# Mutating a nanobody against DNA topoisomerase IV

The target is a Flavobacteriales protein annotated as DNA topoisomerase IV, possibly a single domain of it. Its binding site consists mostly of β-strands, with some loops and a short helical stretch.

Target sequence: MNNLRAPLFLLLLLLTSCYNSERNCKEFQVGSFEFQSISDKGDTLKTRFKRTKELEIGYFNNNIDSNSVKWVSDCECIYKKINPKSLNERKPVQMKILSTFEDTYVFEYSFVGDIKNTQRGLAKKISE

Starting nanobody: EVQLVESGGGVVQPGGSLRLSCAASGFTIYIYMMSWVRQAPGKGPEWVSSIIGFSGITLYADSVKGRFTISRDNSKNTLYLQMNSLRPEDTALYYCARDKVTGSRVTTDYSSQGTLVTVSS

A model of the two together, with the target as the first chain:
Amino acid sequence: MNNLRAPLFLLLLLLTSCYNSERNCKEFQVGSFEFQSISDKGDTLKTRFKRTKELEIGYFNNNIDSNSVKWVSDCECIYKKINPKSLNERKPVQMKILSTFEDTYVFEYSFVGDIKNTQRGLAKKISE
Amino acid sequence: EVQLVESGGGVVQPGGSLRLSCAASGFTIYIYMMSWVRQAPGKGPEWVSSIIGFSGITLYADSVKGRFTISRDNSKNTLYLQMNSLRPEDTALYYCARDKVTGSRVTTDYSSQGTLVTVSS
Repeated sequence: MNNLRAPLFLLLLLLTSCYNSERNCKEFQVGSFEFQSISDKGDTLKTRFKRTKELEIGYFNNNIDSNSVKWVSDCECIYKKINPKSLNERKPVQMKILSTFEDTYVFEYSFVGDIKNTQRGLAKKISE
Repeated sequence: EVQLVESGGGVVQPGGSLRLSCAASGFTIYIYMMSWVRQAPGKGPEWVSSIIGFSGITLYADSVKGRFTISRDNSKNTLYLQMNSLRPEDTALYYCARDKVTGSRVTTDYSSQGTLVTVSS
């Protein structure tokens, strides 16, 4: 009977590990971020953006670039451009955080309902 | 069918300006990363500028920063490159590209044929 505690304890550790080892998406809902990527020509592409509870703002467009952000789950949000100037800009965009690791996350986005035309990227949280 | 058709190349004196256009069909540029790439005679391709899909955030190579401006008109499905203060070393074949972002990598899946820009006196 005394040896049953060790297997049960190990099982509980496995359950908590699985339960806690996945995406930590809430940490990435708000903050300042950097998109980083490397082109097939070897160039490093970097840019910064800020996300609040309700807005995502690009650093290069402080006056006019804004998208509303509505989180529909811990890891999924909907973007809408605030002042759309075309039919395509009126279409909502879905973003999903696919994975998180330390200060980085991998994301995927598309027009809502257009899952065959997704784009993926990697972003790093720079500050709160 | 995806197509990218560029225009606006030509011959210009040093210090001059040109505006390149890239009309896209068969897809919506708004959600794609779109780029300008150039290839000088005898050299490999050089990335010039990109505009991130959706967000519209712009990126520039150090060699063109402050002189070149990438933009898009999503209602016309058209990408632009405004080139100011042109130098002889900007002489190249310029083409536009639709890029695909996959994780930390960006690859080109469609490109235009290119338009020649010559900067000389």

Numbering is sequential along each chain, not by an antibody scheme, and all mutations are in the binder. At the start, binder T28, Y30 and I31 gather around target F111, while binder V101, S104 and V106 hydrogen-bond to the target's backbone. All structures and binding outcomes here are computed rather than measured.

## 1. T58I

Following T58I, predicted affinity increases relative to the starting design. The threonine only grazes target F60, whereas isoleucine rests against it, and a nonpolar side chain probably suits that ring better. Binder I31, F54 and I57 also gain contacts, although M33 leaves target F35. This mutant becomes the running best.

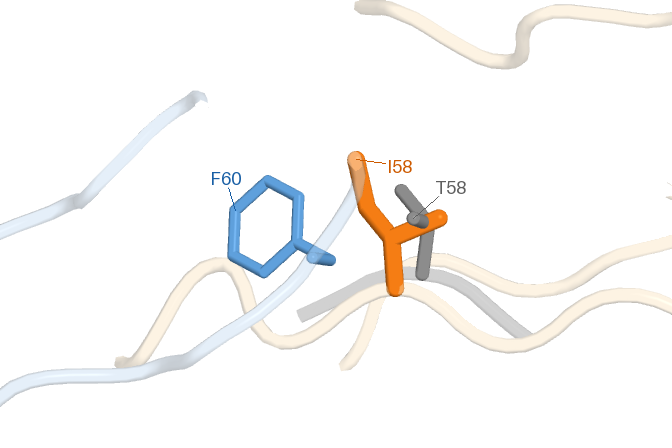
T58I beside target F60, with the old side chain gray, the new one orange and target residues blue. These views use one predicted model apiece and draw its polar contacts as dashes; a bond that most other predictions lack is treated as absent in the text.

## 2. S55T and T107R

Together, S55T and T107R make for a better predicted binder. Position 55 stays at the fringe of target D65 and N67, and the arginine touches target D40 less than the threonine it replaces. Binder G103 gains a backbone hydrogen bond with target R120, which may help, but neither mutation can be credited alone. Both are carried forward.

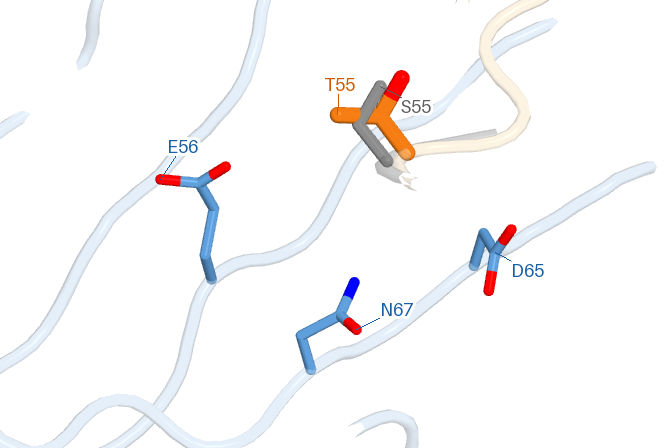
S55T with target E56, D65 and N67.

## 3. Y30F and V101F

The binder with Y30F and V101F is predicted to roughly match the running best. Binder F30 keeps the tyrosine's partners. Binder F101 reaches target Y109 but gives up valine's packing and backbone hydrogen bond with target R120. The mutations could each be neutral or could offset one another, and the pair is not adopted.

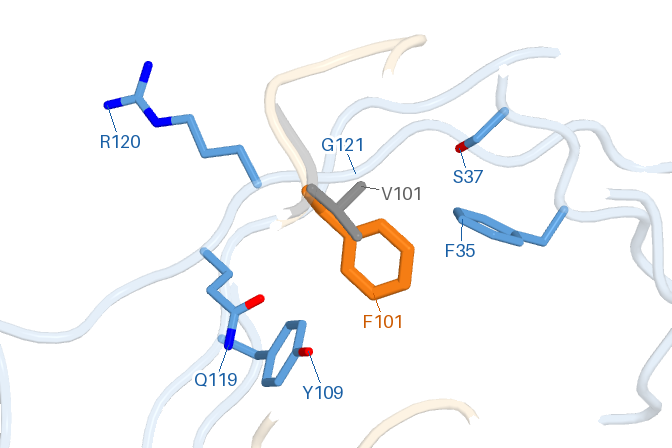
V101F with target F35, S37, Y109, Q119, R120 and G121.

## 4. F54L and I57M

With F54L and I57M, modelled affinity falls below that of the running best. The leucine retains target Y79, V93 and Y109 but loses N67, while the methionine trades target F60 for F49. The backbone bond between binder G103 and target R120 also disappears. This mutant cannot show which mutation is responsible, and both are dropped.

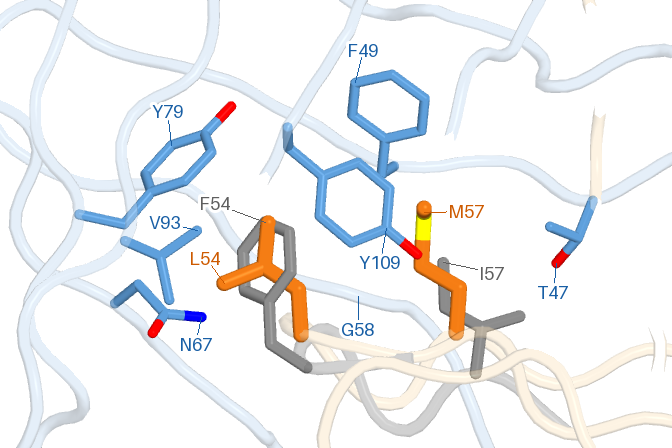
F54L and I57M with target T47, F49, G58, N67, Y79, V93 and Y109.

## 5. G56E

G56E makes for a worse binder in the prediction. Where glycine merely brushes target F60 and D65, glutamate forms a salt bridge with target K81 but also sits near the negative D65. That repulsion, along with lost packing between binder I57 and target F60, may outweigh the new ion pair. Glycine stays.

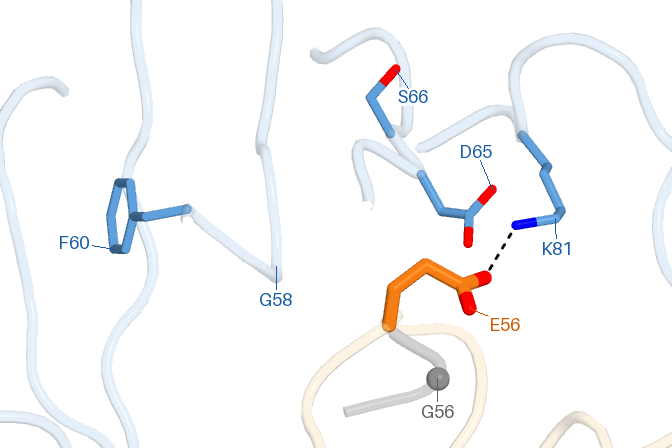
G56E with target G58, F60, D65, S66 and K81.

## 6. I31P

The binder with I31P is predicted to fall far short of the running best. Isoleucine lies against target V93, Y109 and F111, and its backbone hydrogen-bonds to Y109. The mutant cannot be placed reliably on the target, so its contacts are unknown. Proline lacks an amide hydrogen and restricts the backbone, which could distort this loop. Isoleucine is retained.

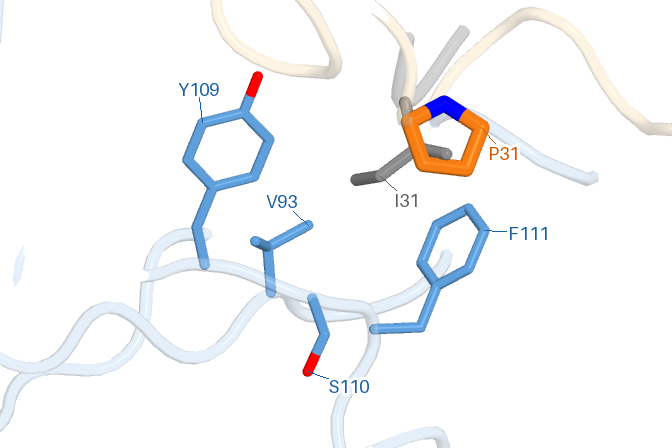
I31P with target V93, Y109, S110 and F111.

## 7. Y32K and S104N

After Y32K and S104N, computed affinity stays about level with the running best. Lysine loses the tyrosine's hydrogen bond to target N117 and its packing against Q119. Asparagine preserves the bonds to target S37 and I38, plausibly because they involve backbone atoms. Two backbone bonds to target R120 also vanish, so the contacts do not explain the even result. Neither mutation is kept.

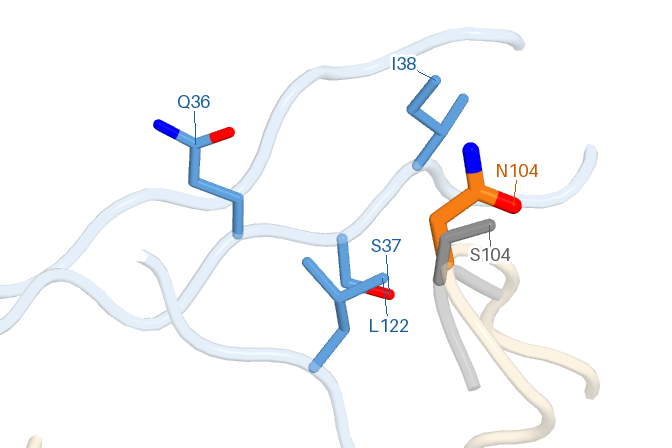
S104N with target Q36, S37, I38 and L122.

## 8. I52L and V106I

The pair I52L and V106I yields a binder expected to improve on the running best. Leucine meets target F35 as isoleucine does. Binder I106 keeps the backbone bonds with target I38 and D40 and adds packing against S37, S39 and L45. Its extra carbon may fill space along that strand, though neither mutation is tested alone. Both join the running best.

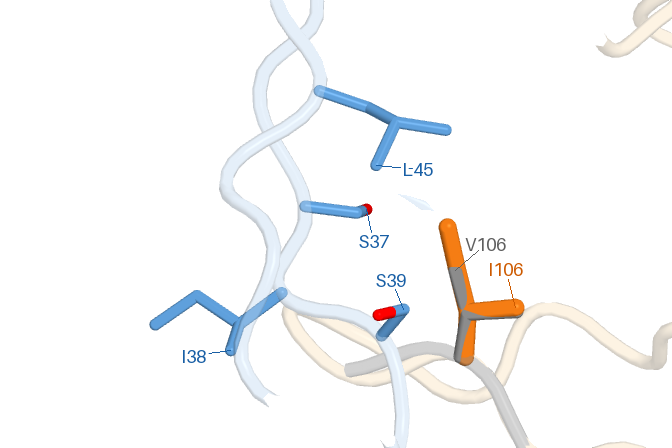
V106I with target S37, I38, S39 and L45.

## 9. F54L

The binder with F54L alone underperforms the running best by a wide predicted margin. Leucine again holds target Y79, V93 and Y109 while losing N67, and binder I31 slips off target V93. Both mutants containing F54L fare worse, suggesting that this tyrosine-lined patch prefers a broad aromatic ring. Phenylalanine stays.

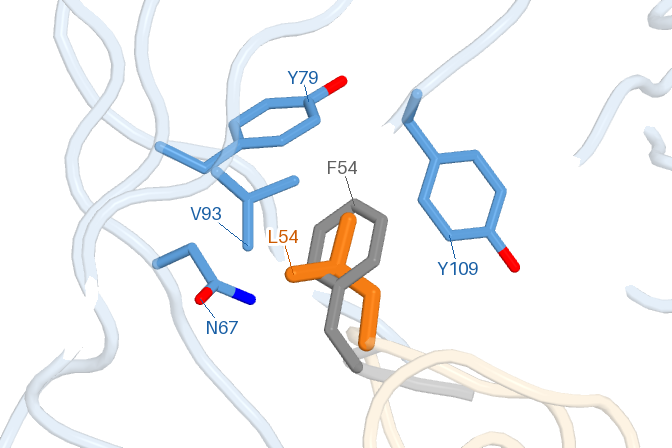
F54L with target N67, Y79, V93 and Y109.

## 10. I57L

Following I57L, predicted affinity rises above that of the running best. The side chain keeps target T47 and exchanges G58 for F49, so moving the branch outward may improve hydrophobic packing. Elsewhere, binder T28 and G56 gain hydrogen bonds to target N88 and N61, respectively, although binder R72 approaches the similarly charged target K81. The mutation is carried forward.

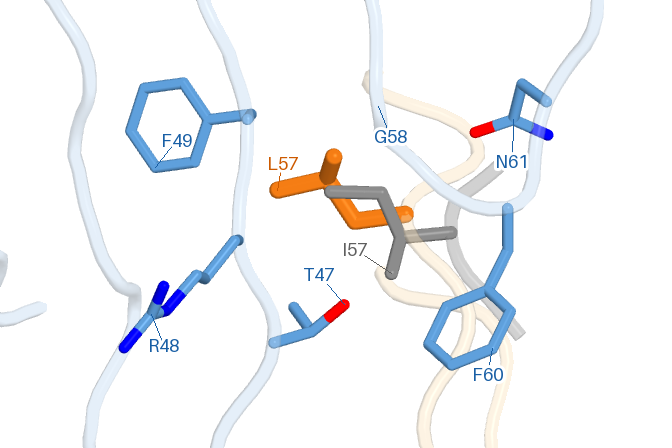
I57L with target T47, R48, F49, G58, F60 and N61.

## 11. T28L

T28L makes for a weaker modelled binder. Leucine still contacts target N88 and F111, but it has no hydroxyl to reproduce threonine's hydrogen bond to N88. That loss may contribute to the decline, and threonine is kept.

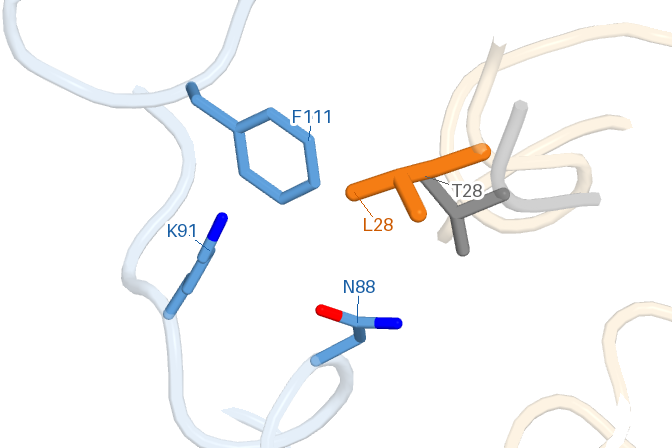
T28L with target N88, K91 and F111.

## 12. Y30G

The binder with Y30G is predicted to trail far behind the running best. Tyrosine spans target K81, N88, E89 and F111, whereas the mutant has no trustworthy bound arrangement. Glycine removes the entire side chain and may also loosen the loop. The mutation is discarded.

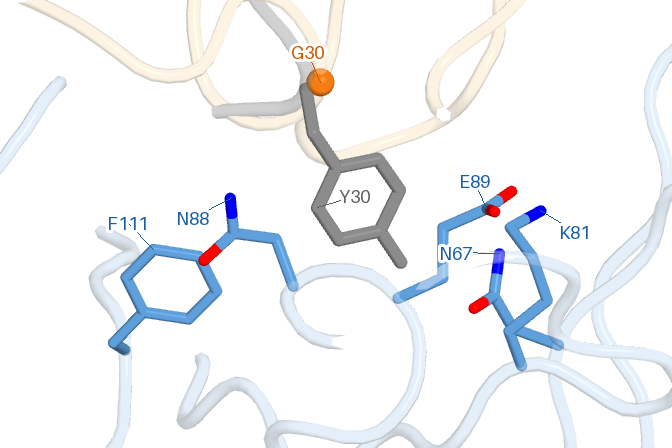
Y30G laid onto the earlier design's pose, with target N67, K81, N88, E89 and F111.

## 13. Y30K

With Y30K, computed affinity drops sharply from the running best. Again the complex is too uncertain to assign contacts. Lysine might in principle pair with target E89, but target K81 is also nearby, and a flexible charged chain is probably a poor substitute for a flat ring. The running best is unchanged.

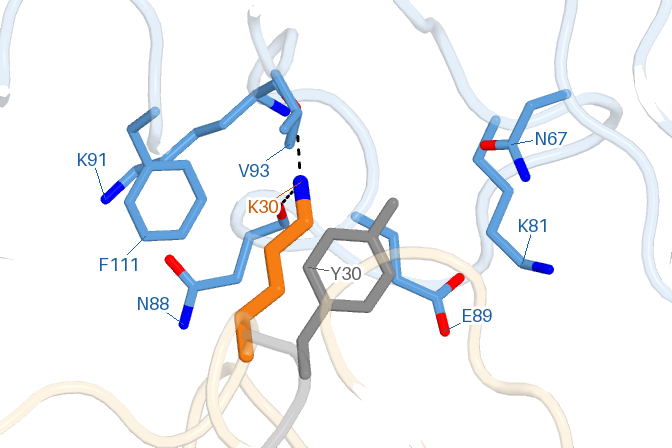
Y30K with target N67, K81, N88, E89, K91, V93 and F111.

## 14. T28N

T28N gives a worse predicted binder. Like threonine, asparagine hydrogen-bonds to target N88 and contacts F111, yet binder V101 and G103 lose backbone bonds to target Q119 and R120. Taken with T28L, this suggests that the N88 bond is not sufficient and that threonine's compact shape matters too. Threonine remains.

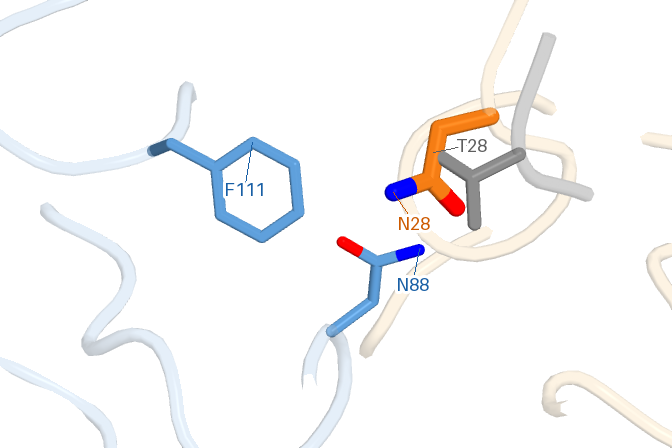
T28N with target N88 and F111.

## 15. Y30F

The binder with Y30F alone is predicted to outbind the running best by a large margin, and the mutation is kept. Without its hydroxyl, the ring leaves target K81 but holds N88, E89 and F111. Binder I31 shifts from target Y109 to N117, while binder M33 and F54 pick up target F35 and S110, respectively.

The plain ring may let the interface settle differently, though the contacts do not clearly account for so large a gain. In mutant 3, V101F may have masked the benefit, but that background also differs at positions 52, 57 and 106.

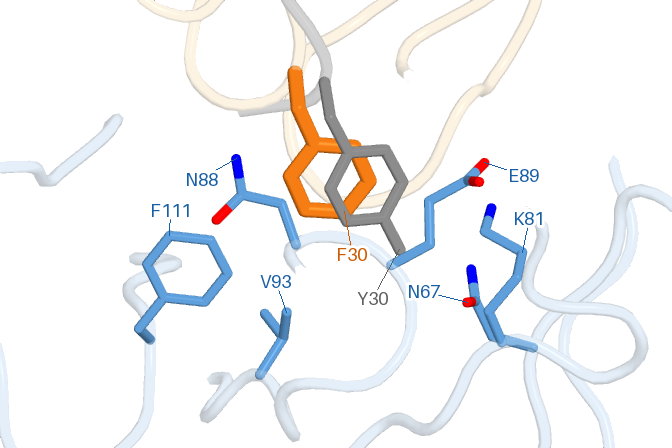
Y30F with target N67, K81, N88, E89, V93 and F111.

## What the target asks of a binder

The best design overall is mutant 15, which carries Y30F, I52L, S55T, I57L, T58I, V106I and T107R. It is predicted to bind far better than the start, with a confidently modelled interface.

Final sequence: EVQLVESGGGVVQPGGSLRLSCAASGFTIFIYMMSWVRQAPGKGPEWVSSILGFTGLILYADSVKGRFTISRDNSKNTLYLQMNSLRPEDTALYYCARDKVTGSRIRTDYSSQGTLVTVSS

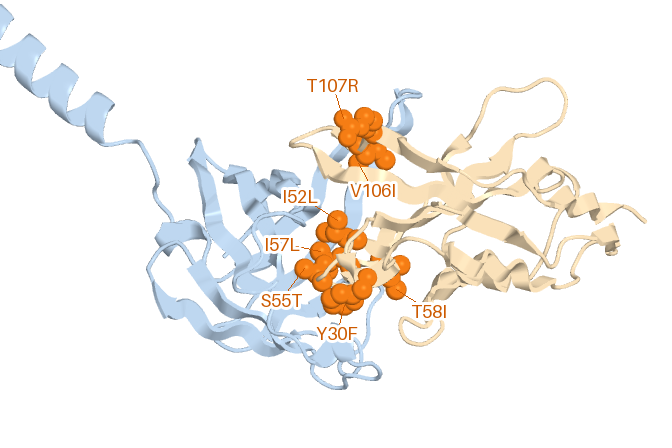
The final complex, with the target pale blue, the binder pale orange and side chains that differ from the start as orange spheres.

The predictions favor two aromatic anchors on the binder: phenylalanine at 30, against target N88, E89 and F111, and phenylalanine at 54, against target V93 and Y109. They also favor aliphatic side chains beside the target's rings, with leucine at 57 on target F49 and isoleucine at 58 on target F60.

Binder positions 101, 103, 104 and 106 supply backbone hydrogen bonds to target R120 and I38. Isoleucine at 106 adds packing, but like L52, T55 and R107 it is supported only as part of a pair.

The predictions disfavor proline at 31, glycine or lysine at 30, leucine at 54, glutamate at 56 near target D65, and leucine or asparagine in place of the small threonine at 28.